Student: The target is bacterial small ribosomal subunit protein uS8: MDPVADMLVTIKNGYMAKKAQVIIPYSKFKFEIAKILEKEQFIGKVTKKDSRLPAGKAKIEVELLYDKQKPKISEIKRVSKLGLRVYTKGKNIKGIKGGKGIIIISTPKGVMTGSQAKAKNLGGEVICQVW

The starting minibinder is: SPERLRRIRREFREFKRDNPEIPREVIRAFRRFIREVRRARSEAEEDRVALRMGKILEALHQKTGNWAYIELILIARN

Predicted structure:
């Protein structure tokens, strides 16, 4: 149905269960989102693992990060969800008042943070807020 | 759900404080949305009501470019 939603739920559930890592079916789009979360230190190391089997599917291994047993992700709020895709122009990106976390946006130049997209004047689909 | 309603009311109050220039018509529409969530008899009905509000807010965002409407979508649909 929505592979990005499935990935974000898997990560959130992994944190709730205090797991050290979670495994996510690979796609380039999911991997790009995960690499942003890694860079922003919301998750640990993100690794693509190719299948050793010819018909096998690649996976994304995601290390989960804790600060004194507190998950590095407090909340993930979806902007684009089933039934409504939300798009914005780069100049209109303002971010979240209060300065919590990041906005993840899918642009023609790739997946990036809202701050990066605004700096590059790139618009795109607003995926989620993470903090 | 009572938890969802409490969160929406709290976040909307904070939103109004932070965004005093939002047109009164939008504030009234969002209050109507909150009443609809309160009357909803299931989570599925809450989600349908929130989707309708989200479409209105997305249209306002497209028309004005104002990020405040994306913030309202976050409040309504999460």
């Amino acid at each position: 149905m929505d592979p990005v939603a499935d990935m974000l739920v898997t990560i959130k559930n992994g944190y709730m269960a205090k797991k050290a890592q979670v495994i996510i079916p690979y796609s380039k789009f999911k991997f790009e989102i995960a690499k942003i979360l890694e860079k922003e230190q919301f998750i640990g190391k993100v690794t693509k693992k190719d299948s050793r089997l010819p018909a096998g599917k690649a996976k994304i291994e995601v290390e989960l990060l804790y600060d004194k047993q507190k998950p590095k992700i407090s909340e993930i709020k979806r902007v684009s969800k089933l039934g409504l895709r939300v798009y914005t122009k780069g100049k209109n990106i303002k971010g979240i008042k209060g300065g919590k976390g990041i906005i993840i946006i899918s642009t023609p130049k790739g997946v990036m943070t809202g701050s990066q997209a605004k700096a590059k004047n790139l618009g795109g689909e607003v995926i989620c807020q993470v903090w | 759900s009572p938890e969802r309603l409490r969160r929406i009311r709290r976040e909307f109050r904070e939103f109004k404080r932070d965004n005093p220039e939002i047109p009164r018509e939008v504030i009234r529409a969002f209050r109507r949305f909150i009443r609809e969530v309160r009357r909803a008899r299931s989570e599925a009905e809450e989600d349908r009501v929130a989707l309708r509000m989200g479409k209105i807010l997305e249209a306002l965002h497209q028309k004005t470019g104002n990020w405040a409407y994306i913030e309202l979508i976050l409040i309504a649909r999460n």

All structures and outcomes here are computed predictions rather than measurements, and real binding may differ.

What happens with the binder changes E58D+R77Y?

Tutor: The pair is predicted to be strongly deleterious. Originally, Glu58 in binder helix 3 rests against target Leu84 and Val86, while Arg77 in helix 4 hydrogen-bonds to target Lys81 and the Leu82 backbone. The mutant cannot be placed reliably on the target, and neither change can be blamed alone. The starting sequence remains the working design.

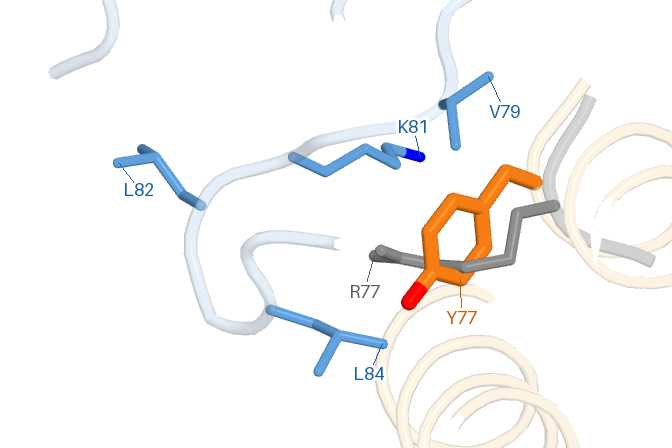
R77Y near target Val79, Lys81, Leu82 and Leu84, with the old side chain gray, the new one orange and target residues blue. Dashes in these pictures mark polar contacts in a single prediction; the text goes by what most predictions agree on, which may be fewer bonds.

Student: What about R77N by itself?

Tutor: Predicted affinity increases greatly, making this the working design. Binder Asn77 still lies against target Lys81 and bonds to it through its own backbone, though the bond to Leu82 goes. Binder Ile73 also replaces Ile70 against target Val86. The shorter side chain may let helix 4 settle more favorably.

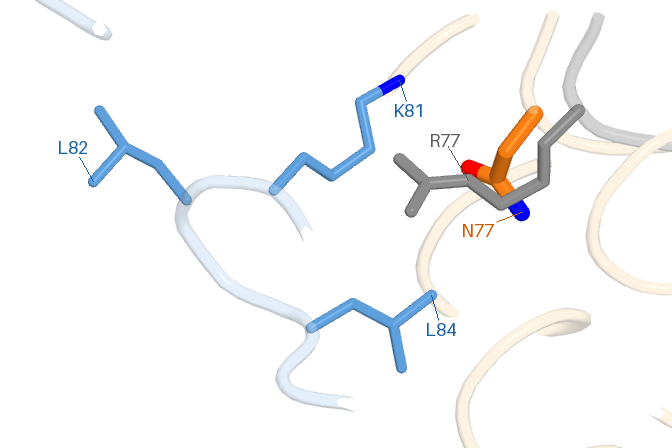
R77N beside target Lys81, Leu82 and Leu84.

Student: With Asn77 in place, how does L51G+N78K fare?

Tutor: It comes out far behind in the prediction. Leu51 in binder helix 3 touches target Lys81 at this stage, whereas glycine only grazes Leu84. The binder's terminal Asn78 contacts target Lys77 and bonds to the Arg78 backbone, but lysine finds no lasting partner. Lost packing, a more flexible helix or added positive charge near a basic surface could each contribute.

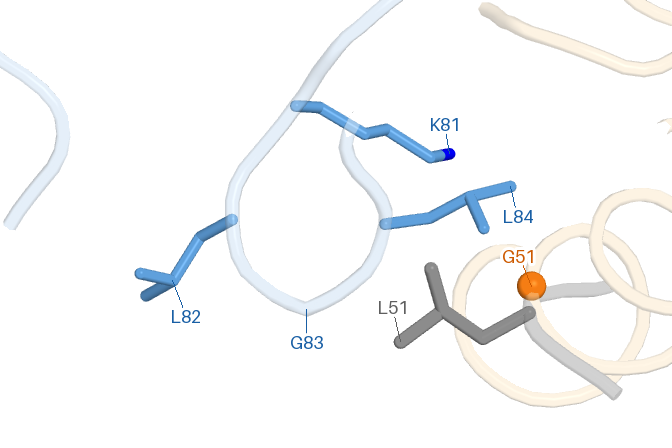
L51G with target Lys81, Leu82, Gly83 and Leu84.

Student: And W67Q+N77W?

Tutor: The predicted effect is strongly negative. Trp67 in binder helix 4 nestles among target Thr88, Ile93, Lys94, Ile103 and Val126 and bonds to the Gly95 backbone. Glutamine probably cannot fill that largely nonpolar site, while tryptophan at 77 may crowd target Lys81. No dependable binding arrangement emerges, and the two effects cannot be separated.

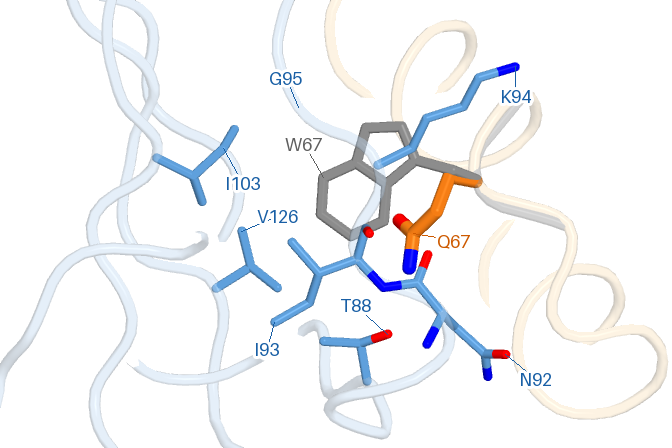
W67Q laid onto the earlier design's pose, among target Thr88, Asn92, Ile93, Lys94, Gly95, Ile103 and Val126.

Student: What does E71Y do?

Tutor: The modelled interaction gets much weaker. Glu71 in binder helix 4 only brushes target Gly95 and Lys97, while tyrosine bonds to the Gly95 backbone and leans on Lys97. However, binder Trp67 loses its own bond to Gly95, and binder Asn77 stops packing against target Lys81. The ring may make its contacts by disturbing existing ones.

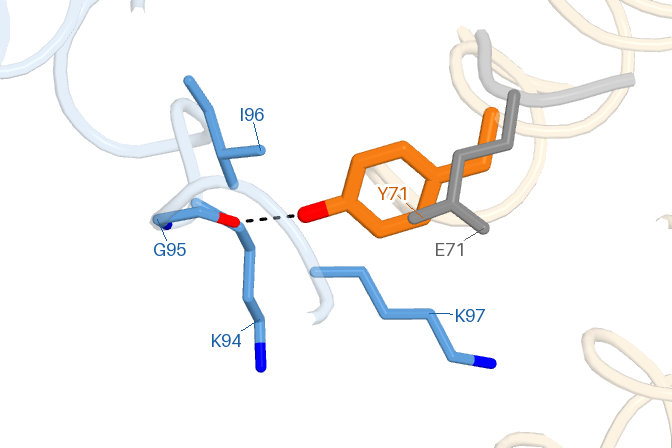
E71Y near target Lys94, Gly95, Ile96 and Lys97.

Student: How about the charge reversal K55E?

Tutor: Predicted affinity decreases sharply. Lys55 in binder helix 3 sits at the fringe of target Gly83 and Leu84. With glutamate, the binder adopts a different pose, in which this residue meets target Pro108. Charge here may help orient the binder, although the sparse original contacts do not explain so large a loss.

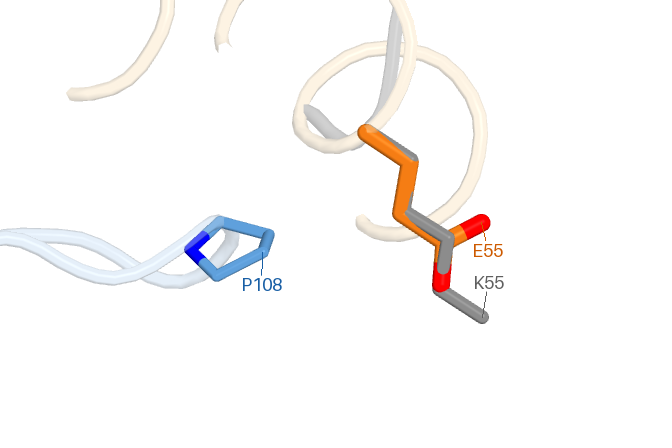
K55E beside target Pro108, with the old binder laid onto the new pose.

Student: What is predicted for L74M?

Tutor: It is predicted to be beneficial, and joins Asn77 in the working design. Leu74 in binder helix 4 lies against target Lys77 and Val79. Methionine keeps both contacts and also reaches Gln129. Its longer, flexible side chain plausibly fits these target strands better, even though binder Trp67 gives up its bond to target Gly95.

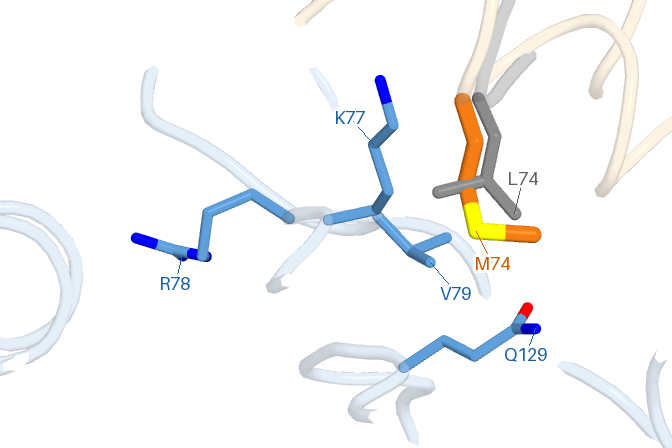
L74M with target Lys77, Arg78, Val79 and Gln129.

Student: What does R7K+E58A do on top of that?

Tutor: This mutant comes out ahead in the prediction, and both changes are kept. In binder helix 1, Arg7 sits near the like-charged target Lys77. Lys7 is close to both target Lys77 and Lys12, but gains a salt bridge to Glu75. Binder Ala58 retains little of glutamate's contact with target Val86.

Elsewhere, binder Leu51 gains target Leu84, and binder Ile73 gains target Val79. Binder Asn77 takes over the bond to the target Arg78 backbone from its neighbor Asn78, which also stops packing against target Lys77. The benefit could stem from either change or both.

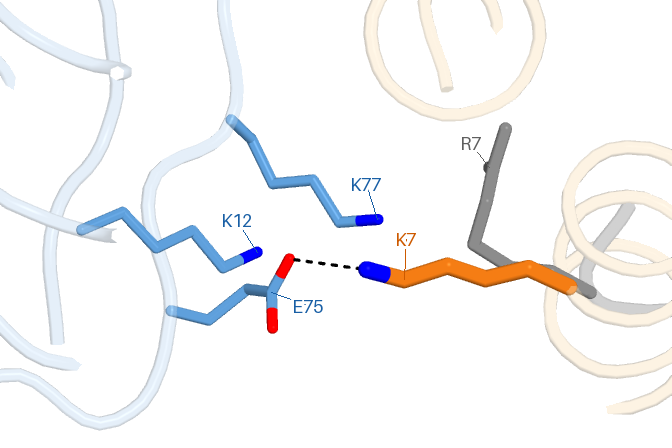
R7K near target Lys12, Glu75 and Lys77.

Student: How does G65Q compare?

Tutor: Its predicted effect is negative. Gly65, in a binder loop, scarcely reaches target Asn92. Glutamine hydrogen-bonds to that residue and lies against it and Lys89, but binder Leu51 loses target Leu84. Glycine permits backbone shapes that other residues resist, so the new contacts may come at the price of loop strain.

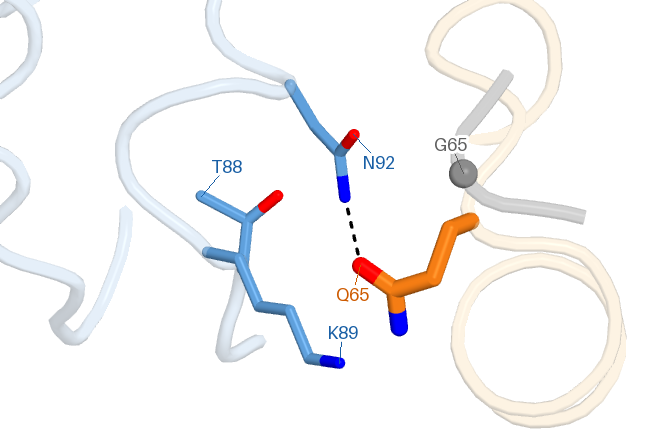
G65Q beside target Thr88, Lys89 and Asn92.

Student: What if N77R restores the original arginine?

Tutor: The modelled interaction becomes far weaker. By now, binder Asn77 hydrogen-bonds to target Lys81 and the backbones of Arg78 and Val79. Arginine keeps only the Val79 bond and the packing against Lys81, and binder Ile73 loses target Val79. This agrees with the earlier single change, suggesting that a compact amide suits this stretch of exposed backbone.

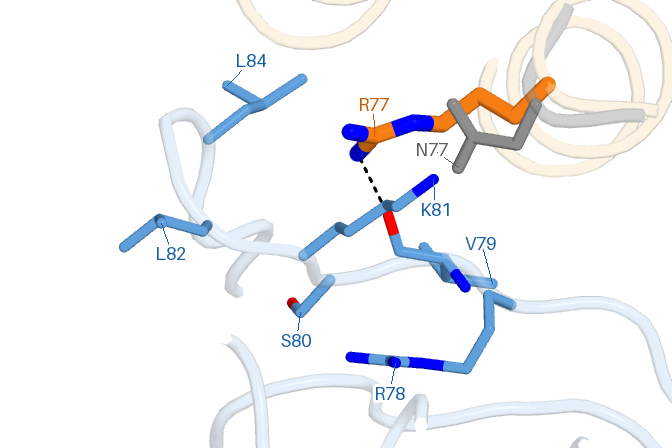
N77R among target Arg78, Val79, Ser80, Lys81, Leu82 and Leu84.

Student: And E11M?

Tutor: Predicted affinity decreases. Glu11 in binder helix 1 forms a salt bridge with target Lys77. Methionine still touches that lysine but cannot balance its charge, so the charge pairing seems to be worth more than contact alone.

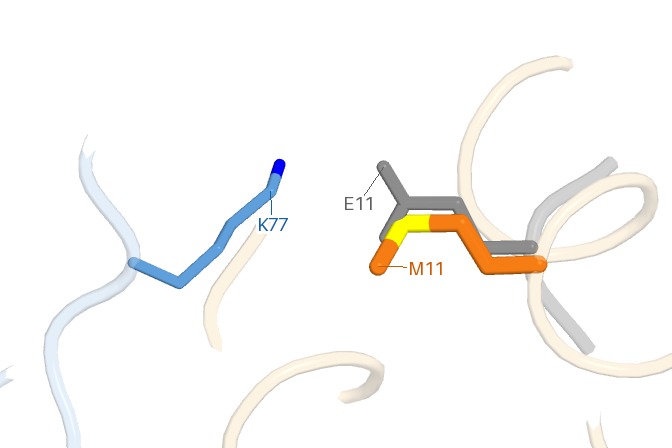
E11M beside target Lys77.

Student: Where does K55R+N77Y land?

Tutor: Far behind the working design in the prediction. Binder Arg55 gains packing against target Leu84. Binder Tyr77 rests on target Val79 and Lys81 but makes none of asparagine's hydrogen bonds, and binder Asn78 loses a bond to target Lys77. Those missing bonds are a plausible cause, though this mutant alone cannot separate the changes.

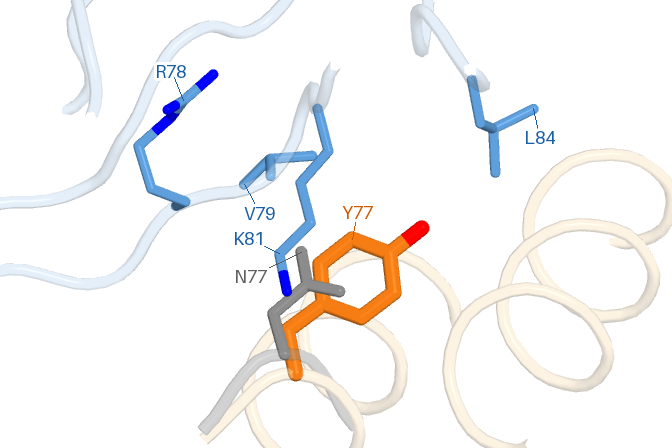
N77Y with target Arg78, Val79, Lys81 and Leu84.

Student: What about K55R+A58K?

Tutor: That combination is predicted to be neutral and is not carried forward. Binder Arg55, like the lysine before it, only skims target Gly83 and Leu84. Binder Lys58 reaches further than alanine, meeting target Leu84 and Arg85 and bonding to the latter's backbone. Meanwhile, binder Gln62 loses its bond to target Tyr87, perhaps cancelling the gain. Since Arg55 is tolerated here, Tyr77 looks the likelier cause of the previous loss.

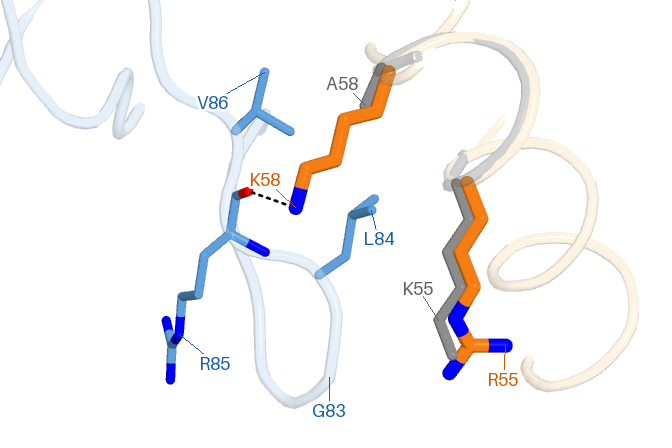
A58K+K55R near target Gly83, Leu84, Arg85 and Val86.

Student: What comes of Q62M?

Tutor: The modelled interaction is about as strong as before, so Gln62 stays in binder helix 3. Methionine trades a hydrogen bond to the target Tyr87 backbone for packing against that residue, and binder Ala58 settles against target Val86. Polar and nonpolar contacts appear to serve similarly here.

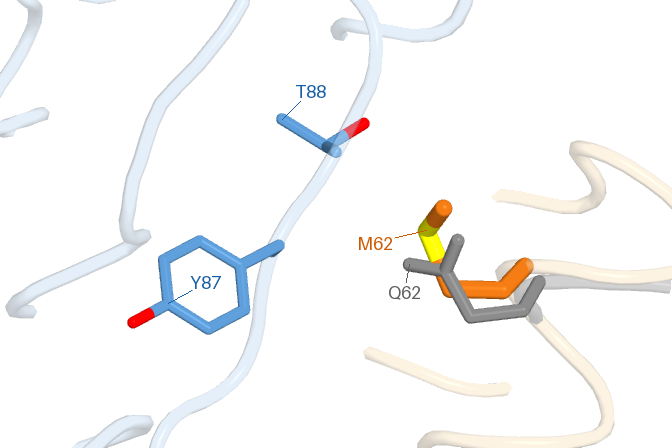
Q62M beside target Tyr87 and Thr88.

Student: How does K7E turn out?

Tutor: Predicted affinity is essentially unchanged, and the working design keeps Lys7. Glutamate has no persistent target contact, so the salt bridge to target Glu75 disappears along with the like-charge approach to Lys12 and Lys77. These effects may offset each other. The result cautions against crediting that salt bridge for the gain from R7K+E58A.

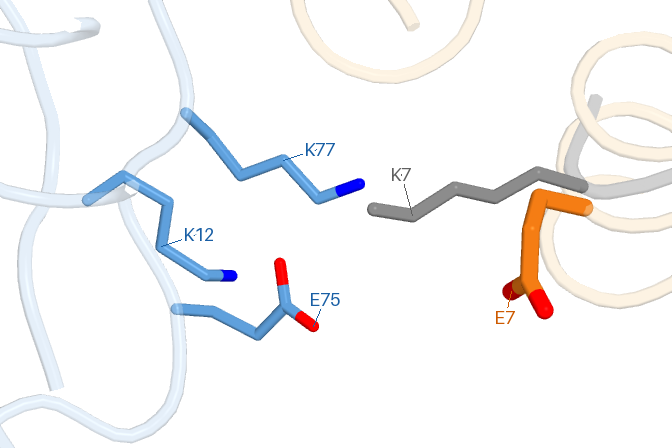
K7E near target Lys12, Glu75 and Lys77.

Student: And I73Q?

Tutor: It is predicted to be highly deleterious. Ile73 in binder helix 4 covers target Val79 and Val86. Glutamine instead bonds to the Val79 backbone and touches target Leu84, while binder Leu51 loses target Gly83. A new hydrogen bond apparently cannot replace hydrophobic packing against the valines.

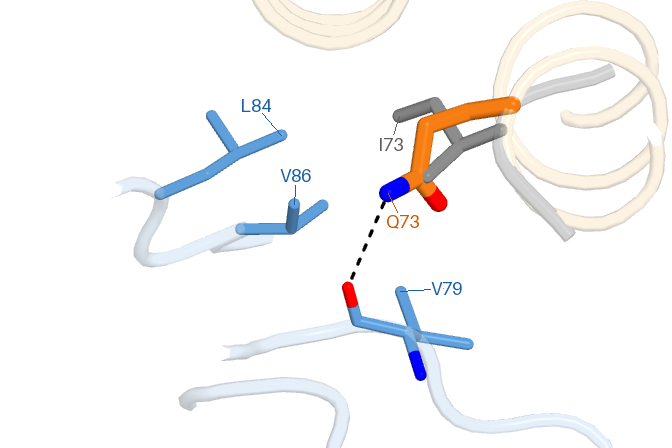
I73Q with target Val79, Leu84 and Val86.

Student: Which design is best overall?

Tutor: The one carrying R7K+E58A+L74M+R77N, which comes out far ahead of the start in the prediction and has a confidently modelled interface. Its sequence is: SPERLRKIRREFREFKRDNPEIPREVIRAFRRFIREVRRARSEAEEDRVALRMGKILAALHQKTGNWAYIELIMIANN

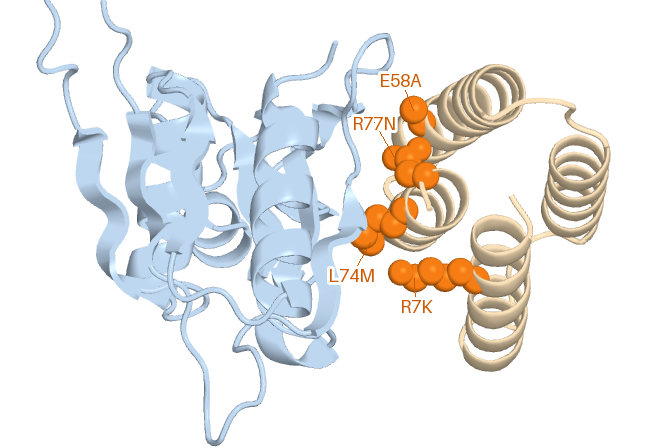
The whole final complex, with the target pale blue, the binder pale orange and the side chains that differ from the start as orange spheres.

Student: So what does this target want from a binder?

Tutor: The predictions favor an interface built around binder helix 4. Position 77 does best with a compact polar side chain, asparagine, bonding to target Lys81 and the Arg78 and Val79 backbones. Position 73 favors a hydrophobic residue over target Val79 and Val86, and position 74 a flexible methionine reaching target Gln129. Binder Trp67 supplies a large ring for the site around target Ile93, Ile103 and Val126, though no single change isolates its contribution.

Around that core, the predictions favor an acidic residue at binder position 11, opposite target Lys77. The best design also keeps Leu51 against target Gly83 and Leu84, and its His61 bonds to target Thr88. Binder positions 7, 58 and 62 appear more tolerant.

On the binder, the predictions argue against long or bulky residues at 77, a polar replacement at 73, glutamate at 55, tyrosine at 71 and glutamine in place of the loop glycine at 65. They also disfavor adding a contact at the edge when it costs established packing or backbone hydrogen bonds in the core.